# A minibinder against a Streptomyces PqqD family protein

The target was a PqqD family protein from Streptomyces, possibly a single domain of it: MRVLPGRGVTATVLENGELLLSKAGGDTYKFAPHTAALWIALRQHDGDPAEAANALAELWNAECVLIRAELEMWVDELRAAELCRVEG

The starting design was this 76-residue minibinder: NVEENKEWKTRSVSATLPADASEEKIIEIGEKLLEIVKYNYIENGFLGAYAVRDPTLTLKREGDKAILTVTYEILQ

Predicted starting complex, target first:
């Protein structure tokens, strides 16, 4: 499973660590730095949610099962908003 | 005039543990799942959602796994 940016979606990480996701011809969404790290981890791990969650669990010294749940919840919301797409 | 156009929608989130996880661990993870849901929708305003209601935690055992699911409604 690979989580990829949606068609026409532009991602910008701001200086304060927040993430902007903008749809071409559509709305712009802003995410707090913790949530932006979920996006960044997905980009760093070829969109693989399992690998992204493993990396964040190590970085944050946190329960991987909880990070995976949070990441999948967020991906479901992004997909419903067409801000991401899922392959495989 | 800002028109309210949000409605309640059903969502769920799951965490999978080994079936031999202790009861104490299962309860701990379940409580933390609820906190994650509240944080993301209420504190962070996940994609315009700002309220969560009626969370229900369920446990399902399938083979060597214990699957914890929180089902809830969001105003989005």
């Amino acid at each position: 499973m690979r989580v990829l940016p949606g068609r026409g979606v532009t991602a910008t990480v701001l200086e304060n660590g927040e993430l902007l996701l903008s749809k071409a011809g559509g709305d712009t969404y802003k995410f707090a730095p913790h949530t932006a790290a979920l996006w960044i981890a997905l980009r760093q791990h070829d969109g693989d949610p399992a690998e992204a969650a493993n990396a964040l669990a190590e970085l944050w010294n946190a329960e991987c099962v909880l990070i995976r749940a949070e990441l999948e919840m967020w991906v479901d919301e992004l997909r419903a908003a067409e801000l991401c797409r899922v392959e495989g | 005039n800002v028109e309210e156009n949000k409605e309640w929608k059903t969502r769920s989130v799951s965490a999978t543990l080994p079936a031999d996880a202790s009861e104490e661990k299962i309860i701990e993870i379940g409580e933390k799942l609820l906190e994650i849901v509240k944080y993301n929708y209420i504190e962070n305003g996940f994609l315009g959602a700002y309220a969560v209601r009626d969370p229900t935690l369920t446990l399902k055992r399938e083979g060597d796994k214990a699957i914890l699911t929180v089902t809830y409604e969001i105003l989005q």

The site on the target was mostly helical. One stretch presented V65, L66, A69, M73 and W74, interspersed with the acidic E70 and E77, with E63 in a loop just before it. Nearby lay the target's L78 and, on a strand, Y29 and F31. The binder met this surface with its first strand, its first helix and the loop following that helix.

All structures and outcomes here were computed, and none was confirmed by experiment. Each variant was made from the running best and compared with it, and every mutation was in the binder.

## The binder's first strand and helix

Let us begin with L17M, which was predicted to bind worse. In the starting design, L17 on the first strand rested against the target's V65, whereas methionine only grazed it. Both side chains are hydrophobic, so shape probably mattered: branched leucine may have suited this small patch better than a slender, flexible chain. We kept the leucine.

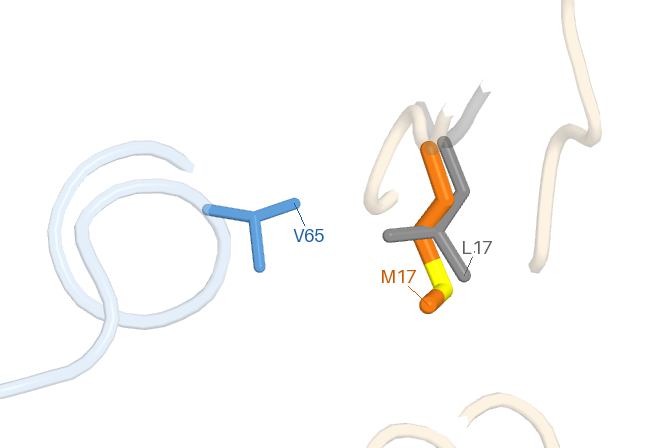
L17M beside the target's V65, with the old side chain in gray, the new one in orange and target residues in blue. Dashes in these pictures mark polar contacts in a single prediction; the description keeps to bonds found in a majority of the models.

K25R+K38S+I42V was expected to reduce affinity greatly, and the binder could no longer be placed reliably on the target. All three positions lay in the first helix. K25 had formed a salt bridge with the target's E63, while K38 and I42 had made no consistent contact. Arginine keeps the positive charge, so the old contacts did not readily explain the result.

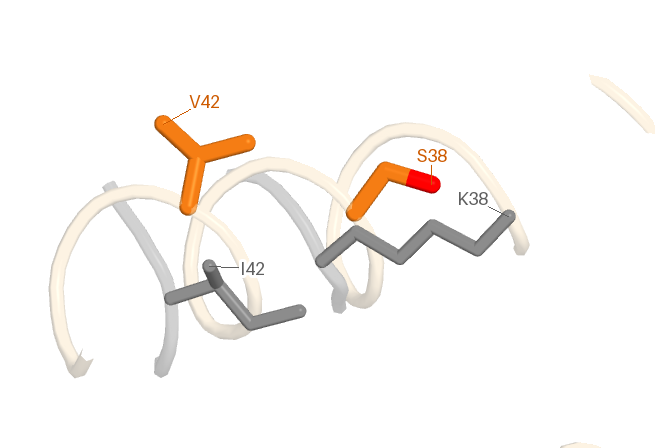
K38S and I42V, with the variant overlaid on the earlier pose and no target residue near enough to draw.

For K32Y+Y41W+F46T, the prediction was much worse binding, again without a trustworthy arrangement of the two chains. The binder's K32 had leaned on the target's L66, its Y41 had hydrogen-bonded to the target's E77, and its loop residue F46 had lain against the target's W74 and E77. Tryptophan lacks tyrosine's hydroxyl, and threonine offers far less surface than phenylalanine. Either change could have hurt, but the three effects could not be separated.

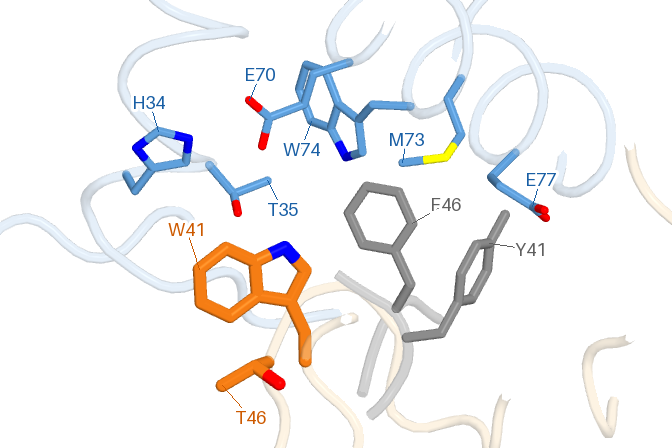
F46T and Y41W overlaid on the earlier pose, among the target's H34, T35, E70, M73, W74 and E77.

A15G+L17I+Y39F was predicted to diminish binding sharply. On the strand, glycine brushed only the target's V65, where alanine had also brushed A69, and isoleucine lost leucine's close fit to V65. In the helix, F39 settled against the target's H34, which tyrosine had hardly reached. Elsewhere, the binder's R11 and Y41 drew back from their packing with the target's E77. A looser strand may have contributed, since glycine tends to destabilize sheets.

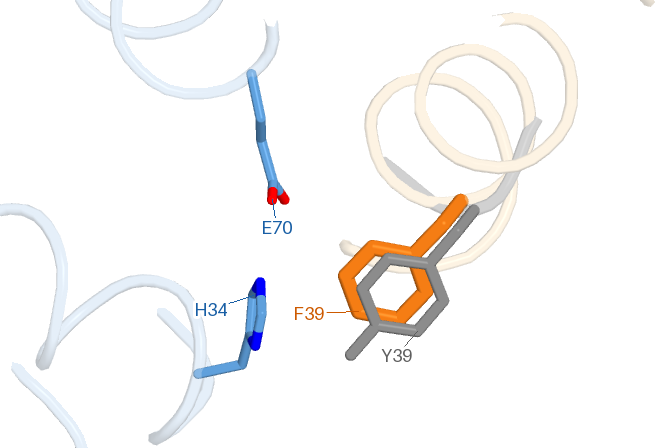
Y39F near the target's H34 and E70.

With I36V alone, the design was predicted to bind worse. This helix isoleucine had spanned the target's L66 and E70, and valine, one carbon shorter, reached only E70. The binder's V37 and F46 gained contact with the target's M73, while its N40 lost it. The likely lesson was that position 36 needed enough length to cover the target's hydrophobic L66.

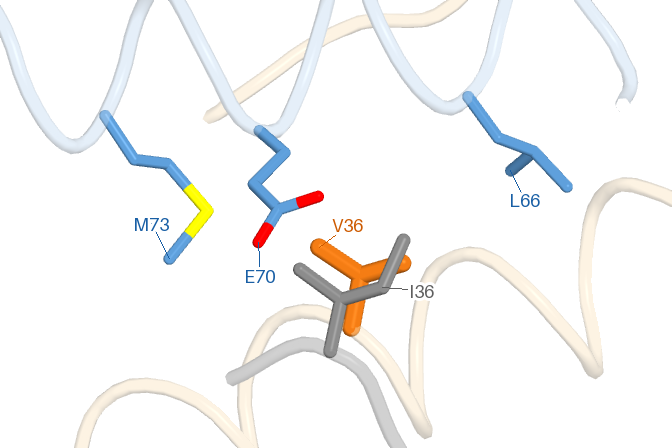
I36V with the target's L66, E70 and M73.

## Around the target's E70 and E77

N40H+Y41D+Q76N was expected to reduce affinity severely, and no dependable complex emerged. The binder's N40 had hydrogen-bonded to the target's E70 and touched M73, while its Y41 had bonded to E77. Q76, at the binder's far end, had only skimmed that same glutamate. Aspartate at 41 would replace a hydrogen-bond donor with a negative charge facing another negative charge, a plausible but untested explanation.

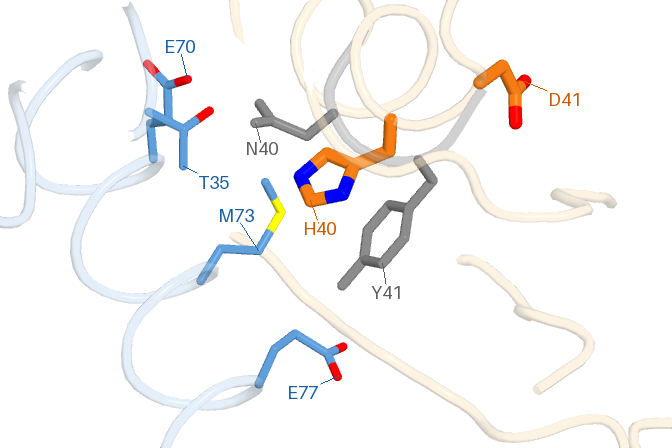
N40H and Y41D overlaid on the earlier pose, with the target's T35, E70, M73 and E77.

Next came R11K+I29A+L47F, predicted to bind far worse. Lysine kept the strand's salt bridge to the target's E77 but lost arginine's packing there. Alanine in the helix scarcely reached the target's L66, which isoleucine had covered, and the binder's L17 and K25 lost their contacts with the target's V65 and E63. In the loop, F47 retained leucine's partners, the target's Y29, F31, E77 and L78, and added L83. One end of the interface thus gained contact while the other loosened, and the losses apparently dominated.

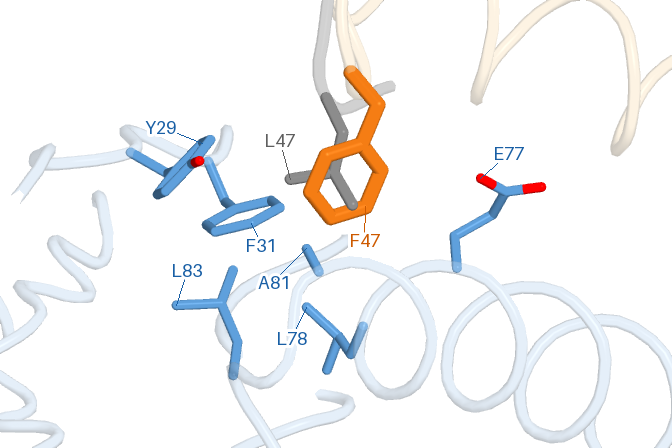
L47F among the target's Y29, F31, E77, L78, A81 and L83.

L17A+Y39Q+Y41F was also predicted to diminish binding greatly. The binder shifted on the target, and none of the three new side chains held a lasting contact. Alanine gave up the target's V65, glutamine lost a faint touch on H34, and phenylalanine had no hydroxyl to offer E77. The hydrogen bond from the binder's N40 to the target's E70 disappeared too, as did R11's packing against E77. Removing widely separated anchors together may have let the binder slide.

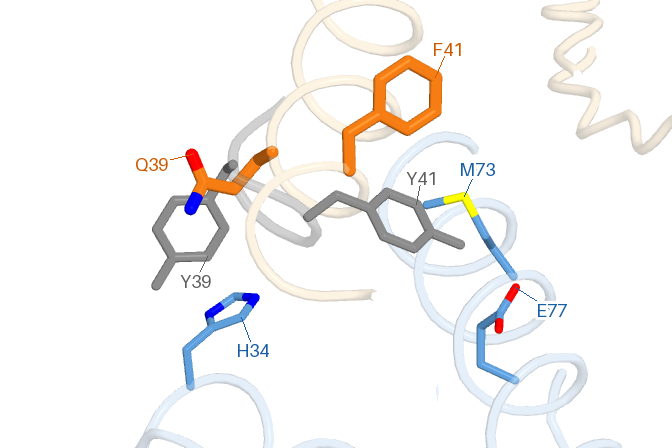
Y41F and Y39Q with the target's H34, M73 and E77.

Much weaker binding was predicted for K25N+K32M+F46L, whose position on the target was uncertain. Two positive charges had been removed from the helix: K25, which had paired with the target's E63, and K32, which had rested on L66. The loop had also lost the aromatic ring that met the target's W74. With no credible structure to inspect, we could not assign the loss to any one mutation.

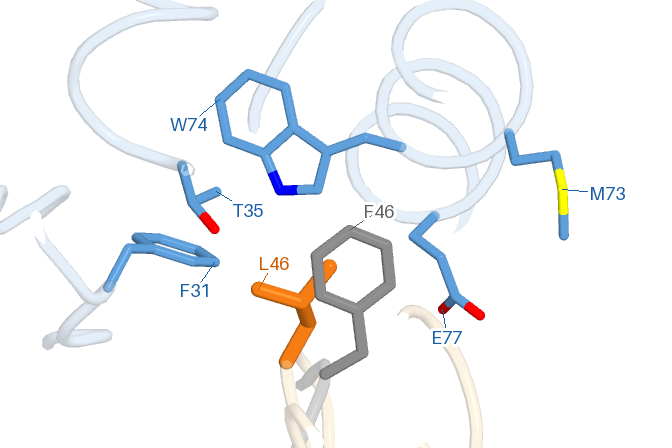
L46 in place of F46, with the target's F31, T35, M73, W74 and E77.

R11Y+L17E+L47W was expected to reduce affinity drastically, and it too left the docking unresolved. It removed the binder's salt bridge from R11 to the target's E77, put a charge where leucine had met the hydrophobic V65, and introduced a very large ring at the patch around the target's Y29 and F31. Each was a possible cause.

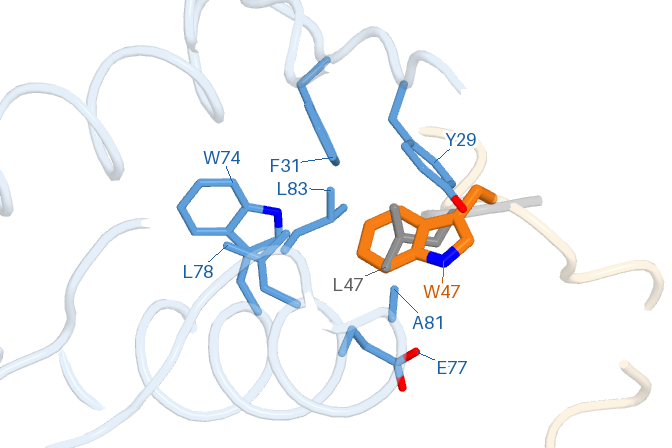
L47W with the target's Y29, F31, W74, E77, L78, A81 and L83.

## Along the target's E63 to M73

K25Y was predicted to leave binding about the same. Lysine's salt bridge with the target's E63 gave way to a hydrogen bond from tyrosine. This suggested that a neutral donor could serve about as well as a positive charge at this end of the helix. The running best stayed unchanged.

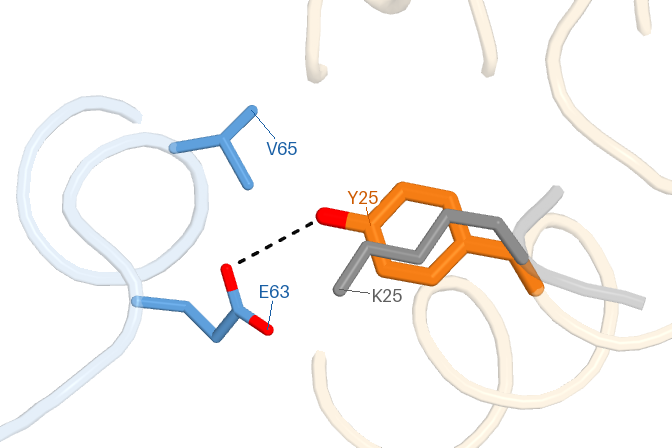
K25Y beside the target's E63 and V65.

T16V+V37A+N44S looked far weaker in its predicted binding. Strand position 16 only brushed the target's V65 before and after, as did helix position 37 with M73. Serine at 44 lost asparagine's slight contact with the target's A32, and the binder's R11 no longer lay closely against E77. These modest changes did little to explain so large a drop.

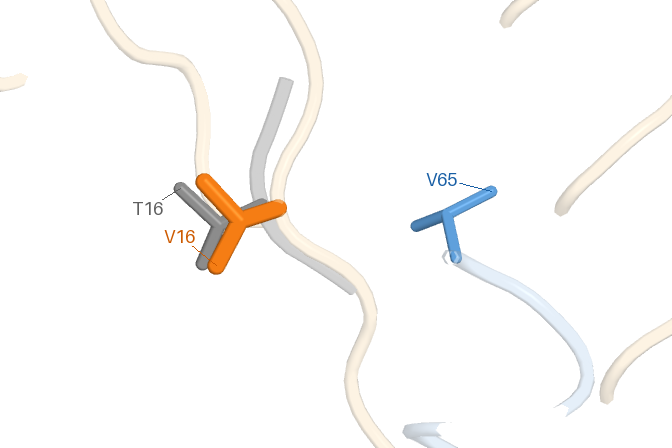
T16V near the target's V65.

K32E+L33I+I36Y was predicted to bind much worse. E32 still touched the target's L66, Y36 still spanned L66 and E70, and position 33 moved from L66 to A69. The binder's V13 and S14 even gained contacts with the target's E72, and its V37 with M73. Added contacts, then, were no guarantee of improvement. Glutamate near the target's acidic E63 may have been unfavorable, or the helix may have fitted less well, but neither possibility was isolated.

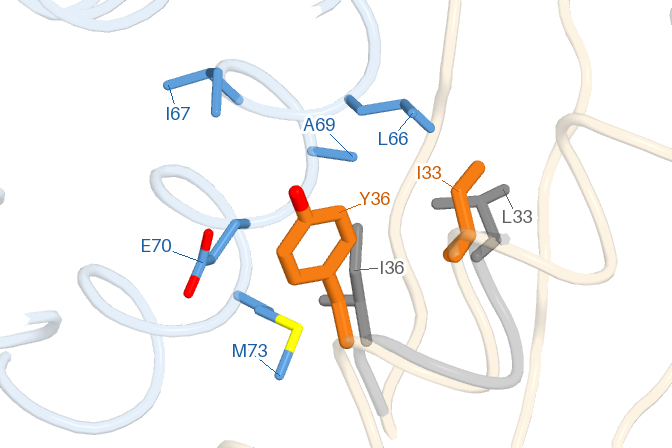
I36Y and L33I facing the target's L66, I67, A69, E70 and M73.

## The binder's loop and helix face

F46W was predicted to bind better. Phenylalanine in this loop had contacted the target's W74 and E77. Tryptophan kept W74, gave up E77 and reached F31, T35, E70 and M73, also forming a hydrogen bond to T35. Contact with the target's M73 meanwhile passed from the binder's N40 to its V37. The indole probably suited this spot because it combines a broad hydrophobic face with an NH donor that phenylalanine lacks. This variant became the running best.

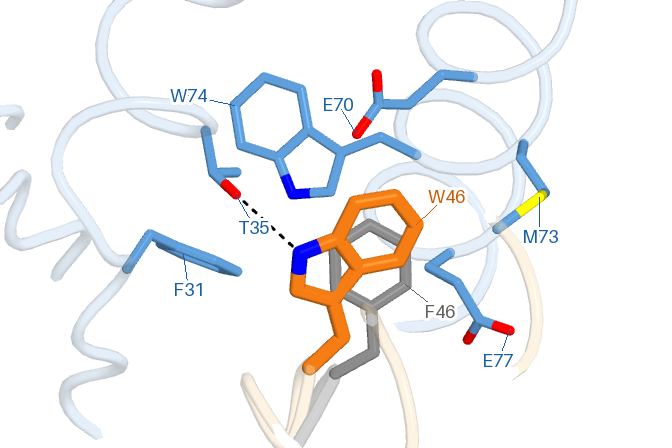
F46W among the target's F31, T35, E70, M73, W74 and E77.

On that background, K32Q made no appreciable difference to predicted binding. K32 had by now formed a salt bridge with the target's E63 as well as resting on L66. Glutamine kept only the L66 contact, suggesting that the positive charge was dispensable here. The mutation was not carried forward.

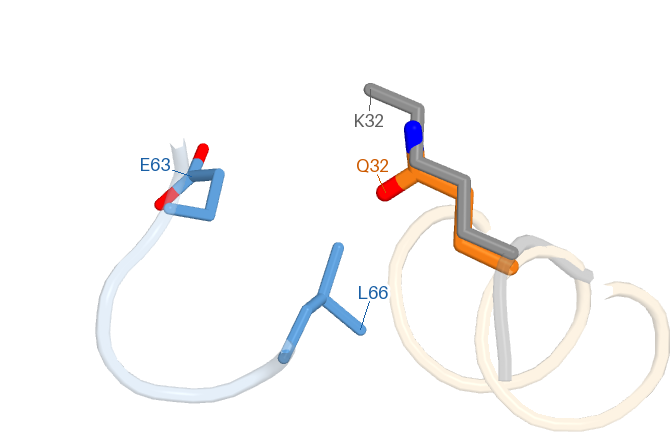
K32Q with the target's E63 and L66.

V37I+L47F+Y72F was expected to enhance affinity. I37 maintained the helix's contact with the target's M73, and F72, on the fourth strand, closed in on that methionine where tyrosine had only grazed it. In the loop, leucine had been touching the target's Y29, F31 and E77, and phenylalanine extended this to L78, A81 and L83. The binder's Y39 also met the target's H34, although W46 lost contact with E70 and Q76 lost a hydrogen bond to E77.

Fuller hydrophobic packing was a reasonable explanation, but no single mutation could take the credit. Recall that L47F had also appeared in a variant predicted to bind far worse. All three mutations entered the running best.

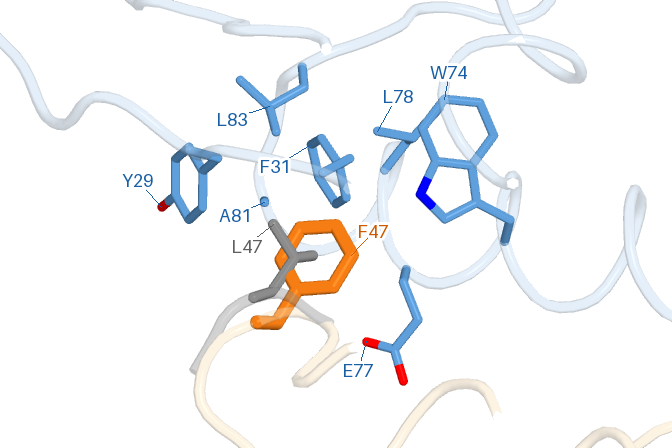
L47F with the target's Y29, F31, W74, E77, L78, A81 and L83.

L34A was predicted to bind about as well as the running best. Neither side chain at this helix position made sustained contact with the target, which probably explained the tolerance. The binder's Y39 lost its contact with the target's H34 at no evident cost. Leucine was retained.

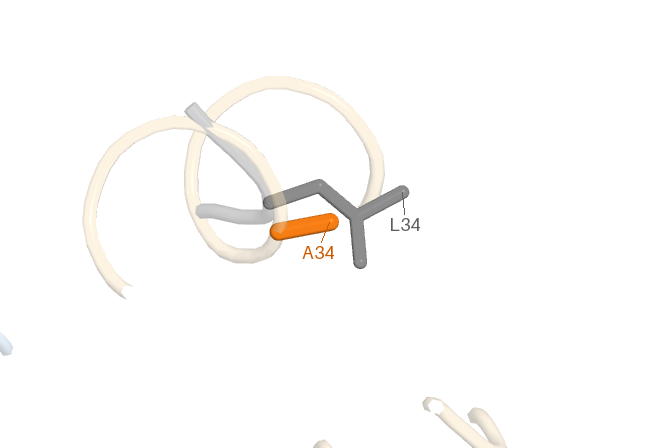
L34A, with no target residue near enough to draw.

Y39F left the expected affinity essentially unchanged. Both rings lay against the target's H34, so the tyrosine hydroxyl seemed to add little. Tyrosine stayed.

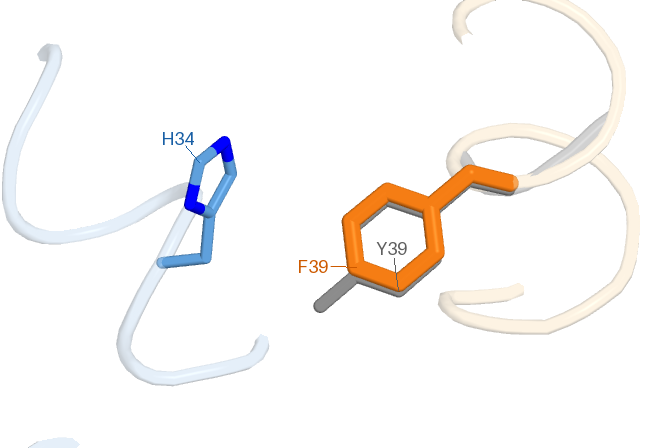
Y39F against the target's H34.

## The interface as a whole

The best design overall carried V37I+F46W+L47F+Y72F. It was predicted to bind far better than the starting design, with a confidently modelled interface.

Its sequence was: NVEENKEWKTRSVSATLPADASEEKIIEIGEKLLEIIKYNYIENGWFGAYAVRDPTLTLKREGDKAILTVTFEILQ

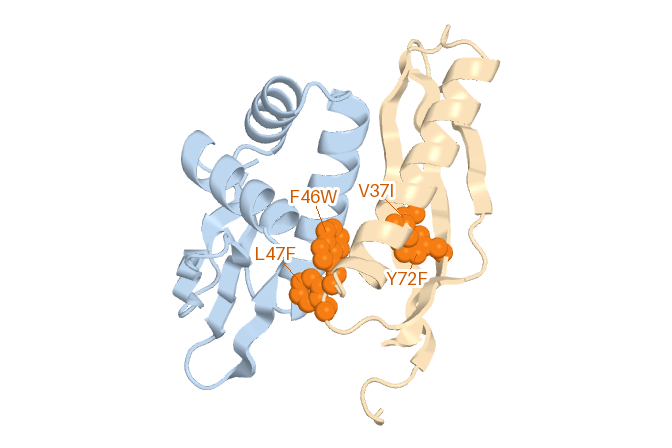
The whole final complex, with the target in pale blue, the binder in pale orange and side chains that differ from the start as orange spheres.

So what did this target want? The predictions favored aromatic side chains in the binder's loop. The clearest case was tryptophan at 46, lying against the target's F31, M73 and W74 and hydrogen-bonding to T35. Phenylalanine at 47, covering the patch around the target's Y29, L78 and L83, was favored as part of a set with the binder's I37 and F72 against M73.

They also favored keeping branched hydrophobic residues along the target's helix: the binder's L17 against V65, and its I29, L33 and I36 against L66. Single mutations supported this at 17 and 36. The target's glutamates were met by donors and positive charge, with the binder's N40 at E70 and its R11 and Y41 at E77, though these were only changed alongside other positions. Binder positions 25, 32, 34 and 39 each tolerated a substitution.

The predictions argued against shortening I36 or exchanging L17 for methionine. More tentatively, they argued against shrinking residue 46, removing the hydroxyl of Y41, or placing acidic side chains opposite the target's glutamates.